Researcher: The target is an ArsR family transcriptional regulator from Gammaproteobacteria, possibly a single domain: MSADKFFKCLADETRLRCLALLYSRDALCVCDLTEALETSQPKISRHLAQLRACDLVSDHREGQWVFYRLHPDLAPWQLNVLNSTHAALASKLTFREDLRRLEAAEYRKPATRCP

The starting minibinder is: GREEKLKKALEKFIEKAKEYGEEMVKALKEYEDKEELKKILEEYREKFIGDPELLRLKLKVRDILDQ

Here is the predicted structure of the unmutated complex.
Amino acid sequence: MSADKFFKCLADETRLRCLALLYSRDALCVCDLTEALETSQPKISRHLAQLRACDLVSDHREGQWVFYRLHPDLAPWQLNVLNSTHAALASKLTFREDLRRLEAAEYRKPATRCP
Amino acid sequence: GREEKLKKALEKFIEKAKEYGEEMVKALKEYEDKEELKKILEEYREKFIGDPELLRLKLKVRDILDQ
Repeated sequence: MSADKFFKCLADETRLRCLALLYSRDALCVCDLTEALETSQPKISRHLAQLRACDLVSDHREGQWVFYRLHPDLAPWQLNVLNSTHAALASKLTFREDLRRLEAAEYRKPATRCP
Repeated sequence: GREEKLKKALEKFIEKAKEYGEEMVKALKEYEDKEELKKILEEYREKFIGDPELLRLKLKVRDILDQ
């Protein structure tokens, strides 16, 4: 993947917030992300599809759940960019609130998180 | 096969994990099944946030586990 394609995929607030949460977690489902970002499931699914098309994330199924994570083939320089981006966002109120809502969603039973 | 791919990926991960002390290394060598290995990786996630190369190696291991 070319560097300009990589950065074009990062150039969206919703996608950056998804990536920052995925950077801090092993895997997340669409429901986790919709609750964390306080947005709709169709919007999150669209952004995840874009991230997948850019090879920034991958997905796998576990039972009835689809989980997303950072792509296993990300190059070292790409992970360094994501690390720096996460560090820049970590102190921002927006990201702290995203993380707080994510933690609340993770606390709930799986049957009530995502249909 | 998958078992050999996992062994190779884990050897690389363990080599890097030695920088963080013996606890994680021992856990990675003594796990009983793939579910326990996944739990170990989640338990140590804070170290991955701070080290992109350790995160990269974890992502390789998880990809194989989820095949």

Where do they meet?

Modeller: Binder helices 3 and 4 cover a patch including target Tyr23, Leu70, Pro72 and Leu79, bordered by the charged Arg25, Asp26, Arg69 and Asp73. Every structure and binding outcome here is predicted from computer models, not measured. Mutations are always in the binder, and the residues they contact are the target's.

Researcher: Take Gly50→Asn + Lys58→Gln. Gly50 grazes target Asn83, and Lys58 forms a salt bridge with Asp26. Where does this candidate stand against the start?

Modeller: Behind it in predicted binding, so the start stays. Asn50 still grazes Asn83, while Gln58 hydrogen-bonds to Asp26. Trading a charge pair for a neutral bond may be the cost.

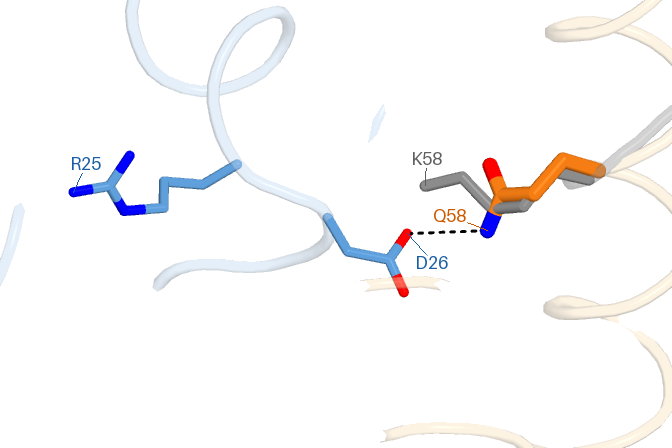
Lys58→Gln near target Arg25 and Asp26, with the old side chain gray, the new one orange and the target blue. In every panel, a dashed line is a polar contact in that particular model; a bond that most other predictions lack is treated as absent in the text.

Researcher: Could Glu23→Asp + Glu43→Ile + Gly50→Lys cost some grip? Of these, only Gly50 brushes the target, at Asn83.

Modeller: No, the predicted grip tightens, making this the best design so far, with all three carried forward. Asp23 and Ile43 make no steady contact, and Lys50 only brushes Asn83. Binder Glu42 no longer crowds the like-charged target Asp26, but the cause of the gain is unclear.

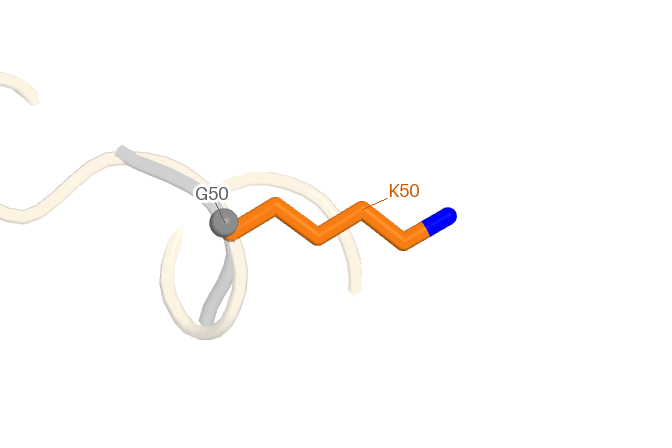
Gly50→Lys, with no target residue near enough to draw.

Researcher: Is Arg56→Tyr + Lys58→Arg likely to hurt? Arg56 rests on target Pro76 and Leu79, and Lys58 pairs with Asp26.

Modeller: Yes, badly, by prediction. Arg58 keeps the salt bridge, while Tyr56 holds Leu79 but loses Pro76. A rigid ring may suit that spot less than arginine's flexible, charged chain.

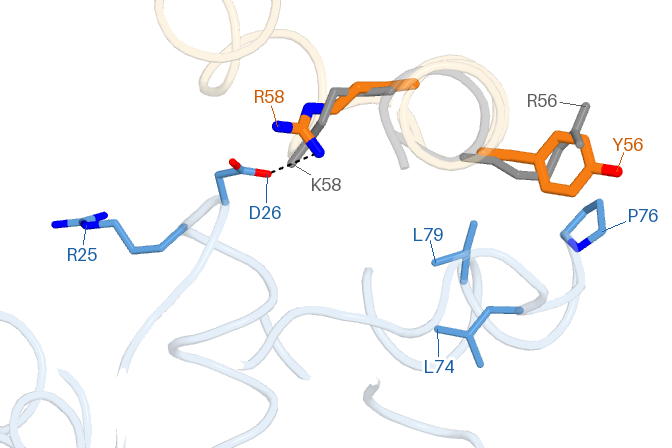
Arg56→Tyr + Lys58→Arg near target Asp26, Pro76 and Leu79.

Researcher: Where does Gly1→Ser + Met24→Phe land relative to the best design so far? Neither binder residue steadily touches the target.

Modeller: Above it in predicted binding, so both are kept. Neither replacement makes steady contact, and binder Glu42 is back near target Asp26. Contacts don't explain the gain; an effect on the binder's own fold is possible.

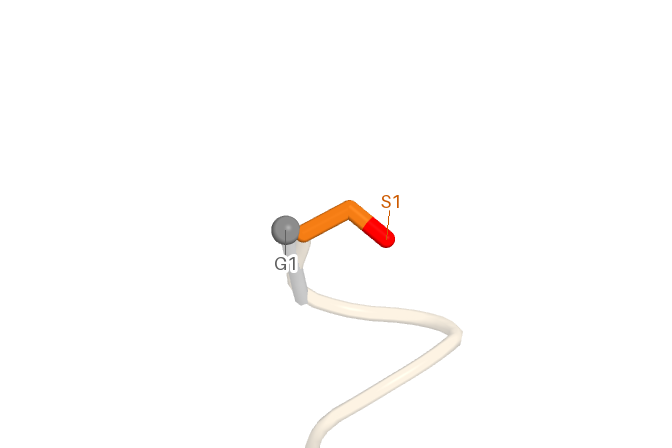
Gly1→Ser, with no target residue within drawing range.

Researcher: Where does Glu42→Phe + Leu55→Phe stand? Glu42 lies against target Asp26 despite their matching charges, and Leu55 against Tyr23.

Modeller: Far behind in the predictions. Phe42 has no steady contact, while Phe55 reaches Tyr23, Leu70 and Leu79. The larger ring may wedge the helix out of position; touching more residues need not mean fitting better.

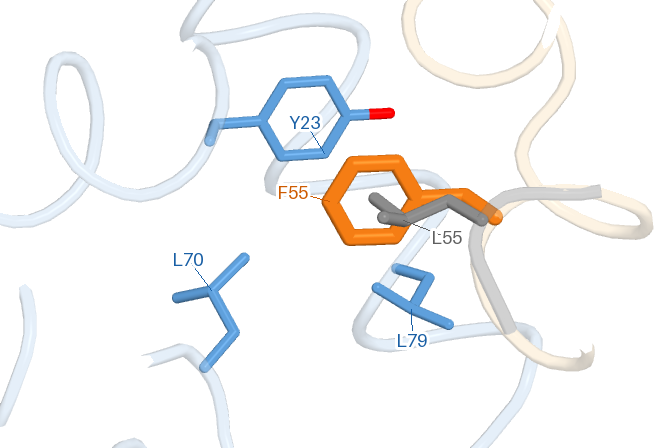
Leu55→Phe among target Tyr23, Leu70 and Leu79.

Researcher: Could Arg56→Ile + Arg62→Lys weaken the hold? Arg56 covers target Pro76 and Leu79, while Arg62 bridges to Asp26 and lies along Arg69.

Modeller: Yes, the modelled hold loosens sharply. Lys62 keeps those contacts, and Ile56 exchanges Pro76 for Pro72. Both arginine head groups are gone, and either loss could matter.

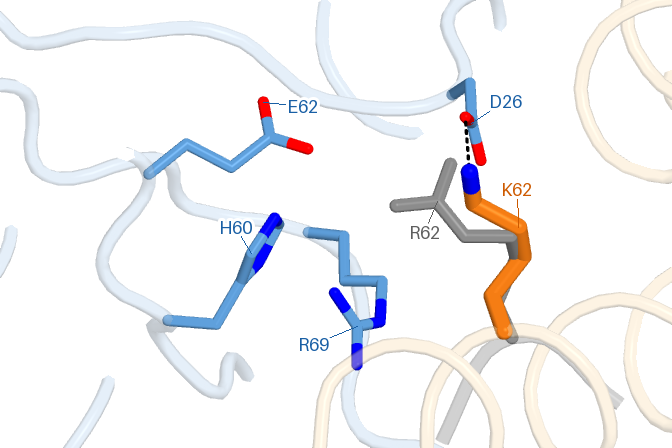
Arg62→Lys near target Asp26 and Arg69.

Researcher: Would Lys16→Tyr + Arg45→Lys + Ile49→Arg harm the interaction? Lys16 has no steady contact, and Arg45 leans on target Arg25. Ile49 nestles against Tyr23 and Ser24, with backbone hydrogen bonds to Tyr23 and Asn83.

Modeller: Yes, severe harm is predicted, and no reliable binding arrangement emerges. Putting a charge into Ile49's nonpolar contact is a plausible cause, though it isn't isolated.

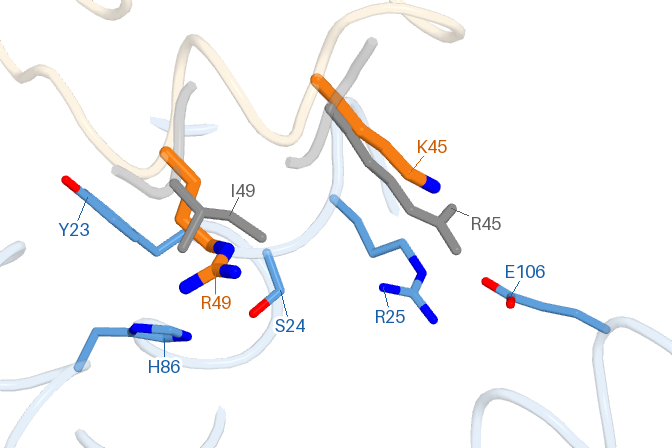
Ile49→Arg and Arg45→Lys near target Tyr23, Ser24 and Arg25.

Researcher: Where does Phe48→Tyr + Asp66→Thr land? Phe48 skims target Tyr23. Asp66 touches His60 and forms a salt bridge with Arg69, near the like-charged Glu62.

Modeller: Below the best design so far in predicted binding. Tyr48 still skims Tyr23. Thr66 keeps His60 but offers Arg69 only a hydrogen bond, probably a poorer match than a negative charge.

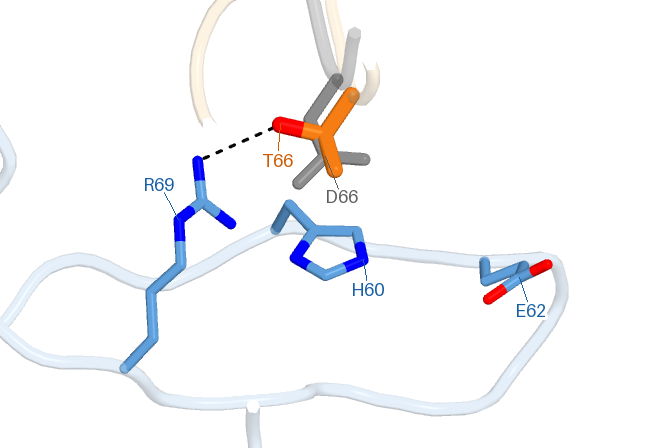
Asp66→Thr beside target His60, Glu62 and Arg69.

Researcher: How does Phe48→Trp + Leu59→Trp + Lys60→Leu compare? Phe48 grazes target Tyr23, and Leu59 sits on Leu70 and Pro72. Lys60 touches Pro72, hydrogen-bonds to its backbone and pairs with Asp73.

Modeller: It is predicted to trail far behind, with no dependable placement on the target. Tryptophan may be too bulky at 59, and leucine can make neither of Lys60's polar bonds.

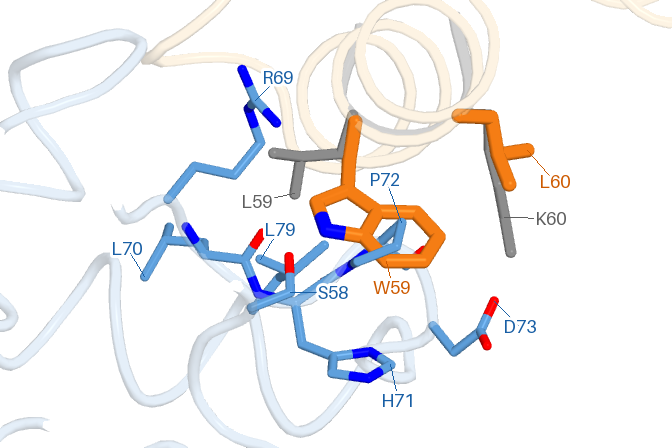
Leu59→Trp and Lys60→Leu, overlaid on the earlier design's pose, near target Leu70, Pro72 and Asp73.

Researcher: Could Arg45→Met + Lys60→Leu cost grip? Arg45 meets target Arg25, and Lys60 engages Pro72 and Asp73.

Modeller: Yes, the expected grip falls steeply, and the binding position is uncertain. Lys60→Leu is shared with the previous candidate, which hints that its amino group matters, though Met45 may contribute.

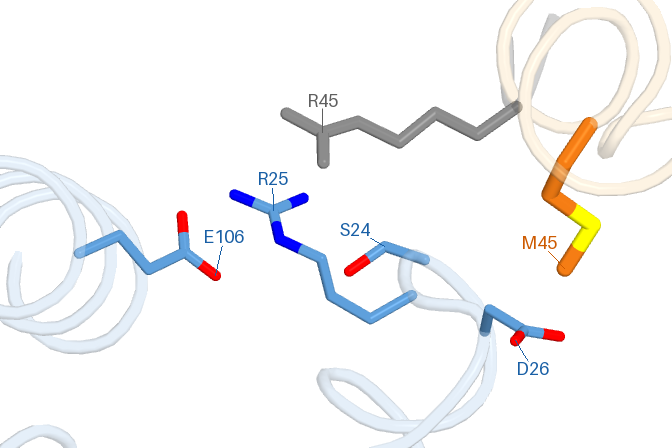
Arg45→Met near target Ser24, Arg25 and Asp26.

Researcher: Is Ile49→Asn + Leu59→Arg likely to hurt? Ile49 lies on target Tyr23 and Ser24, and Leu59 on Leu70 and Pro72.

Modeller: Yes, greatly, according to the predictions, which give no trustworthy complex. Two nonpolar anchors turn polar, and shielding polar groups from water without partners is usually costly.

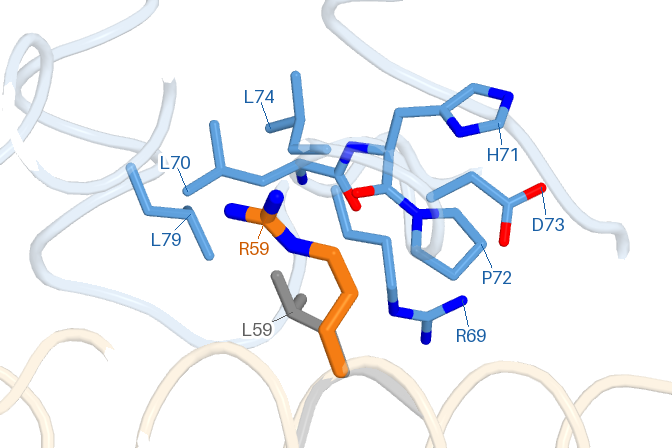
Leu59→Arg, superimposed on the earlier design's pose, near target Arg69, Leu70 and Pro72.

Researcher: Where does Arg45→His + Pro52→Glu + Asp66→Thr land? Arg45 touches target Arg25, Pro52 touches Leu79 and Asn83, and Asp66 touches His60 and pairs with Arg69.

Modeller: Far below in computed binding. His45 hydrogen-bonds to the backbone of Tyr23 and Arg25, Glu52 adds Asn80, and Thr66 retains only His60. A charge against Leu79 and the loss of Asp66's salt bridge may outweigh the additions.

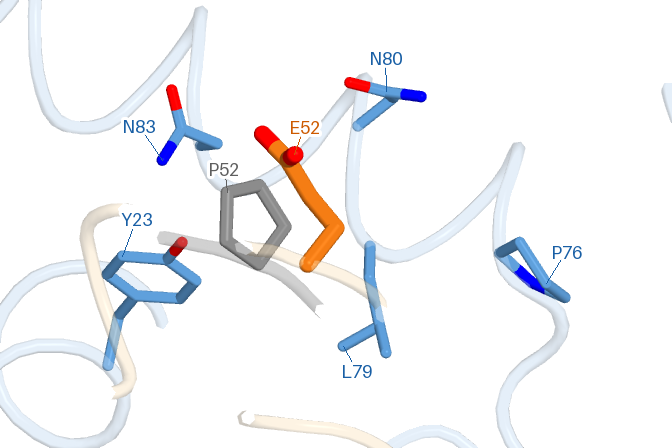
Pro52→Glu near target Leu79, Asn80 and Asn83.

Researcher: Where does Ile49→Leu + Arg56→Met stand? Ile49 meets target Tyr23, Ser24 and Asn83, and Arg56 meets Pro76 and Leu79.

Modeller: Far behind, by prediction. Both keep their packing partners, but Leu49 loses the backbone hydrogen bond to Tyr23. Isoleucine's exact shape or arginine's charge may matter more than nonpolar contact alone.

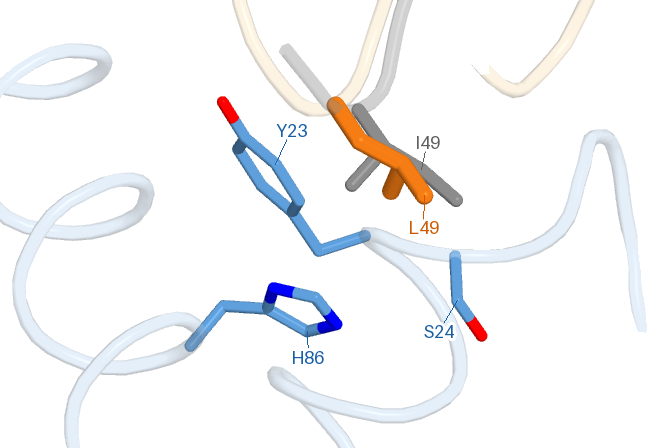
Ile49→Leu beside target Tyr23, Ser24 and His86.

Researcher: Could Phe48→Trp + Pro52→Ala + Asp63→Asn loosen the grip? Phe48 brushes target Tyr23, Pro52 rests on Leu79 and Asn83, and Asp63 on Pro72.

Modeller: Yes, the predicted grip loosens greatly. Trp48 only skims Tyr23 through Asp26, Ala52 swaps Asn83 for Asn80, and Asn63 adds a hydrogen bond to Arg69. Proline's rigidity may help seat helix 4, but the three effects can't be separated.

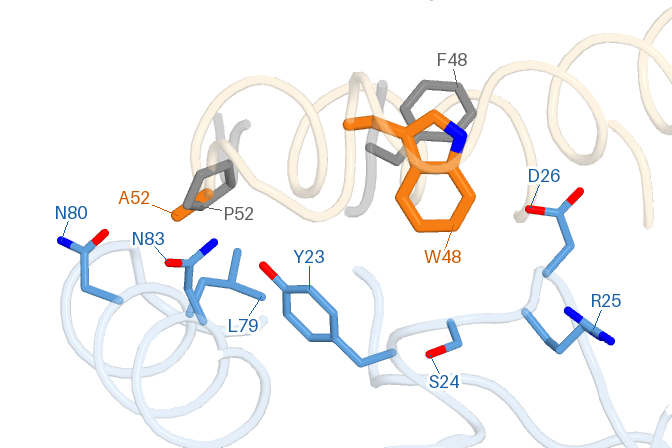
Pro52→Ala and Phe48→Trp near target Tyr23, Leu79 and Asn83.

Researcher: Would Glu42→Ala + Leu59→Met hurt? Glu42 abuts target Asp26, and Leu59 contacts Leu70 and Pro72.

Modeller: Yes, it is predicted to hurt. Ala42 loses contact, and Met59 adds Leu79. Methionine's extra flexibility may be a cost, though the contacts give no clear explanation.

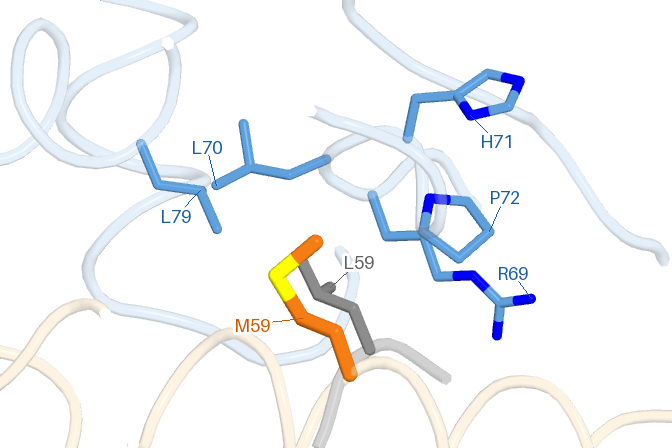
Leu59→Met among target Leu70, Pro72 and Leu79.

Researcher: Where does Arg45→Ala + Asp66→Ala land? Arg45 lies along target Arg25, and Asp66 meets His60 and bridges to Arg69.

Modeller: Far below in the predictions, with no settled binding position. Alanine can neither reach far nor pair with a charge, so the binder probably loses support at both edges of the site.

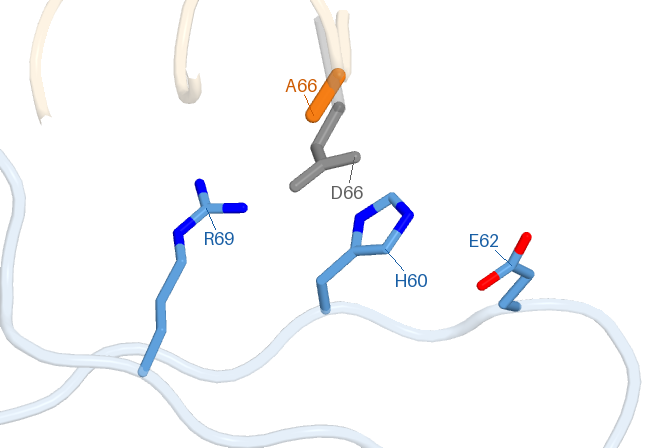
Asp66→Ala near target His60, Glu62 and Arg69.

Researcher: Where does Leu10→Phe + Arg45→Lys stand? Leu10 has no steady target contact, and Arg45 presses against the like-charged Arg25.

Modeller: Ahead in predicted binding, so both carry forward. Phe10 makes no steady contact, and Lys45 stays near Arg25 without pressing on it. Binder Leu59 shifts from target Pro72 to Arg69. Less crowding or better internal packing could be responsible. Lys45 is evidently tolerated, which points to the other mutations in its earlier candidate.

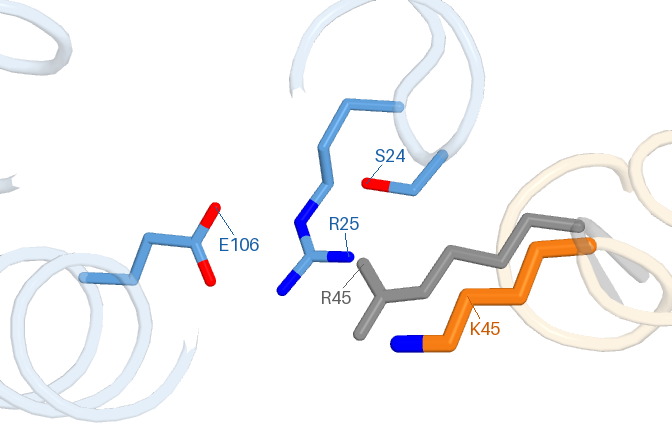
Arg45→Lys near target Ser24, Arg25 and Glu106.

Researcher: Could Phe48→Tyr + Asp63→Asn cost grip? Phe48 grazes target Tyr23, and Asp63 sits on Pro72.

Modeller: Yes, a large loss is predicted. Both keep their contacts, while binder Leu59 moves back from target Arg69 to Pro72. Removing a negative charge near Arg69 might matter, but the contacts explain little.

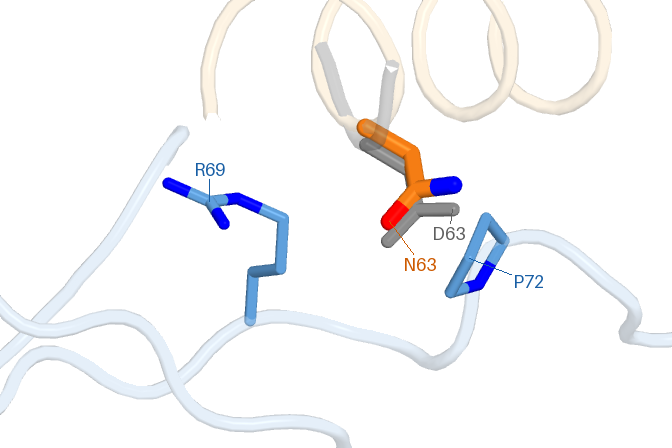
Asp63→Asn beside target Arg69 and Pro72.

Researcher: Is Lys38→Glu + Phe48→His + Arg56→Glu likely to hurt? Lys38 forms a salt bridge with target Glu62, Phe48 skims Tyr23, and Arg56 covers Pro76 and Leu79.

Modeller: Yes, heavily, and the prediction finds no convincing bound arrangement. Glu38 would face a like charge, and Glu56 would bring a shorter, acidic chain to a nonpolar patch.

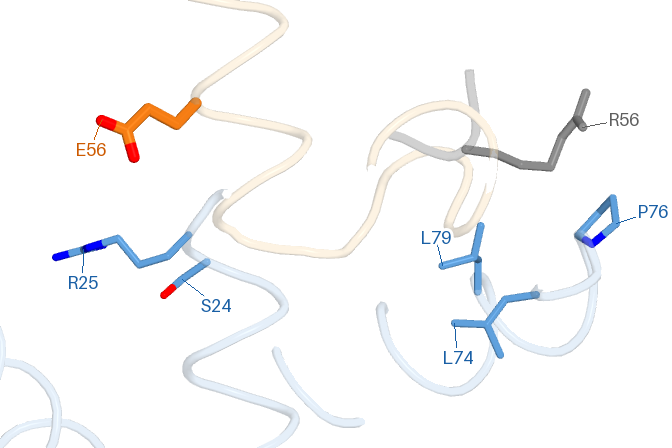
Arg56→Glu, placed on the earlier design's pose, near target Leu74, Pro76 and Leu79.

Researcher: Which design is best overall?

Modeller: The one carrying Gly1→Ser + Leu10→Phe + Glu23→Asp + Met24→Phe + Glu43→Ile + Arg45→Lys + Gly50→Lys. It has a confidently modelled interface and is predicted to bind far better than the start: SREEKLKKAFEKFIEKAKEYGEDFVKALKEYEDKEELKKILEIYKEKFIKDPELLRLKLKVRDILDQ

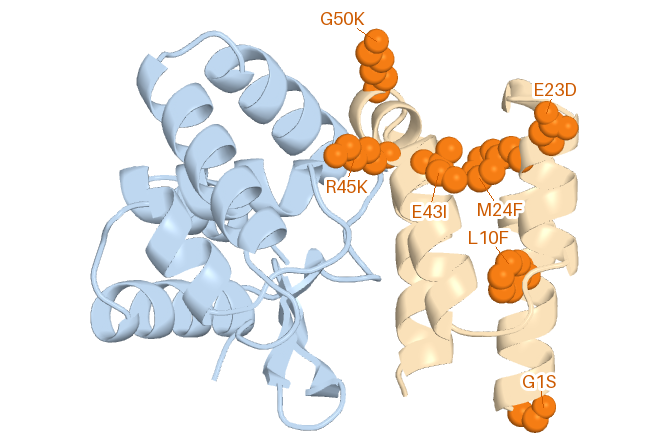
The final complex, with the target pale blue, the binder pale orange and side chains that differ from the start as orange spheres.

Researcher: What does this target want from a binder?

Modeller: The predictions favor a compact nonpolar center: binder Ile49 and Leu55 on target Tyr23, Pro52 on Leu79, and Leu59 on Leu70, with Arg56's long chain across Pro76 and Leu79. Around it they favor complementary charges: binder Lys58 and Arg62 for target Asp26, Lys60 for Asp73, Lys38 for Glu62, and Asp66 for Arg69. They also favor keeping binder Phe48 and Asp63, and a long basic residue at 45.

Mutations come in groups, so individual roles remain inferences. The predicted gains come from changes at the rim or away from the interface, with helix 4 untouched. The things to avoid are bulky rings or polar substitutes in the center, neutralized salt bridges, and the assumption that extra contacts mean a better fit.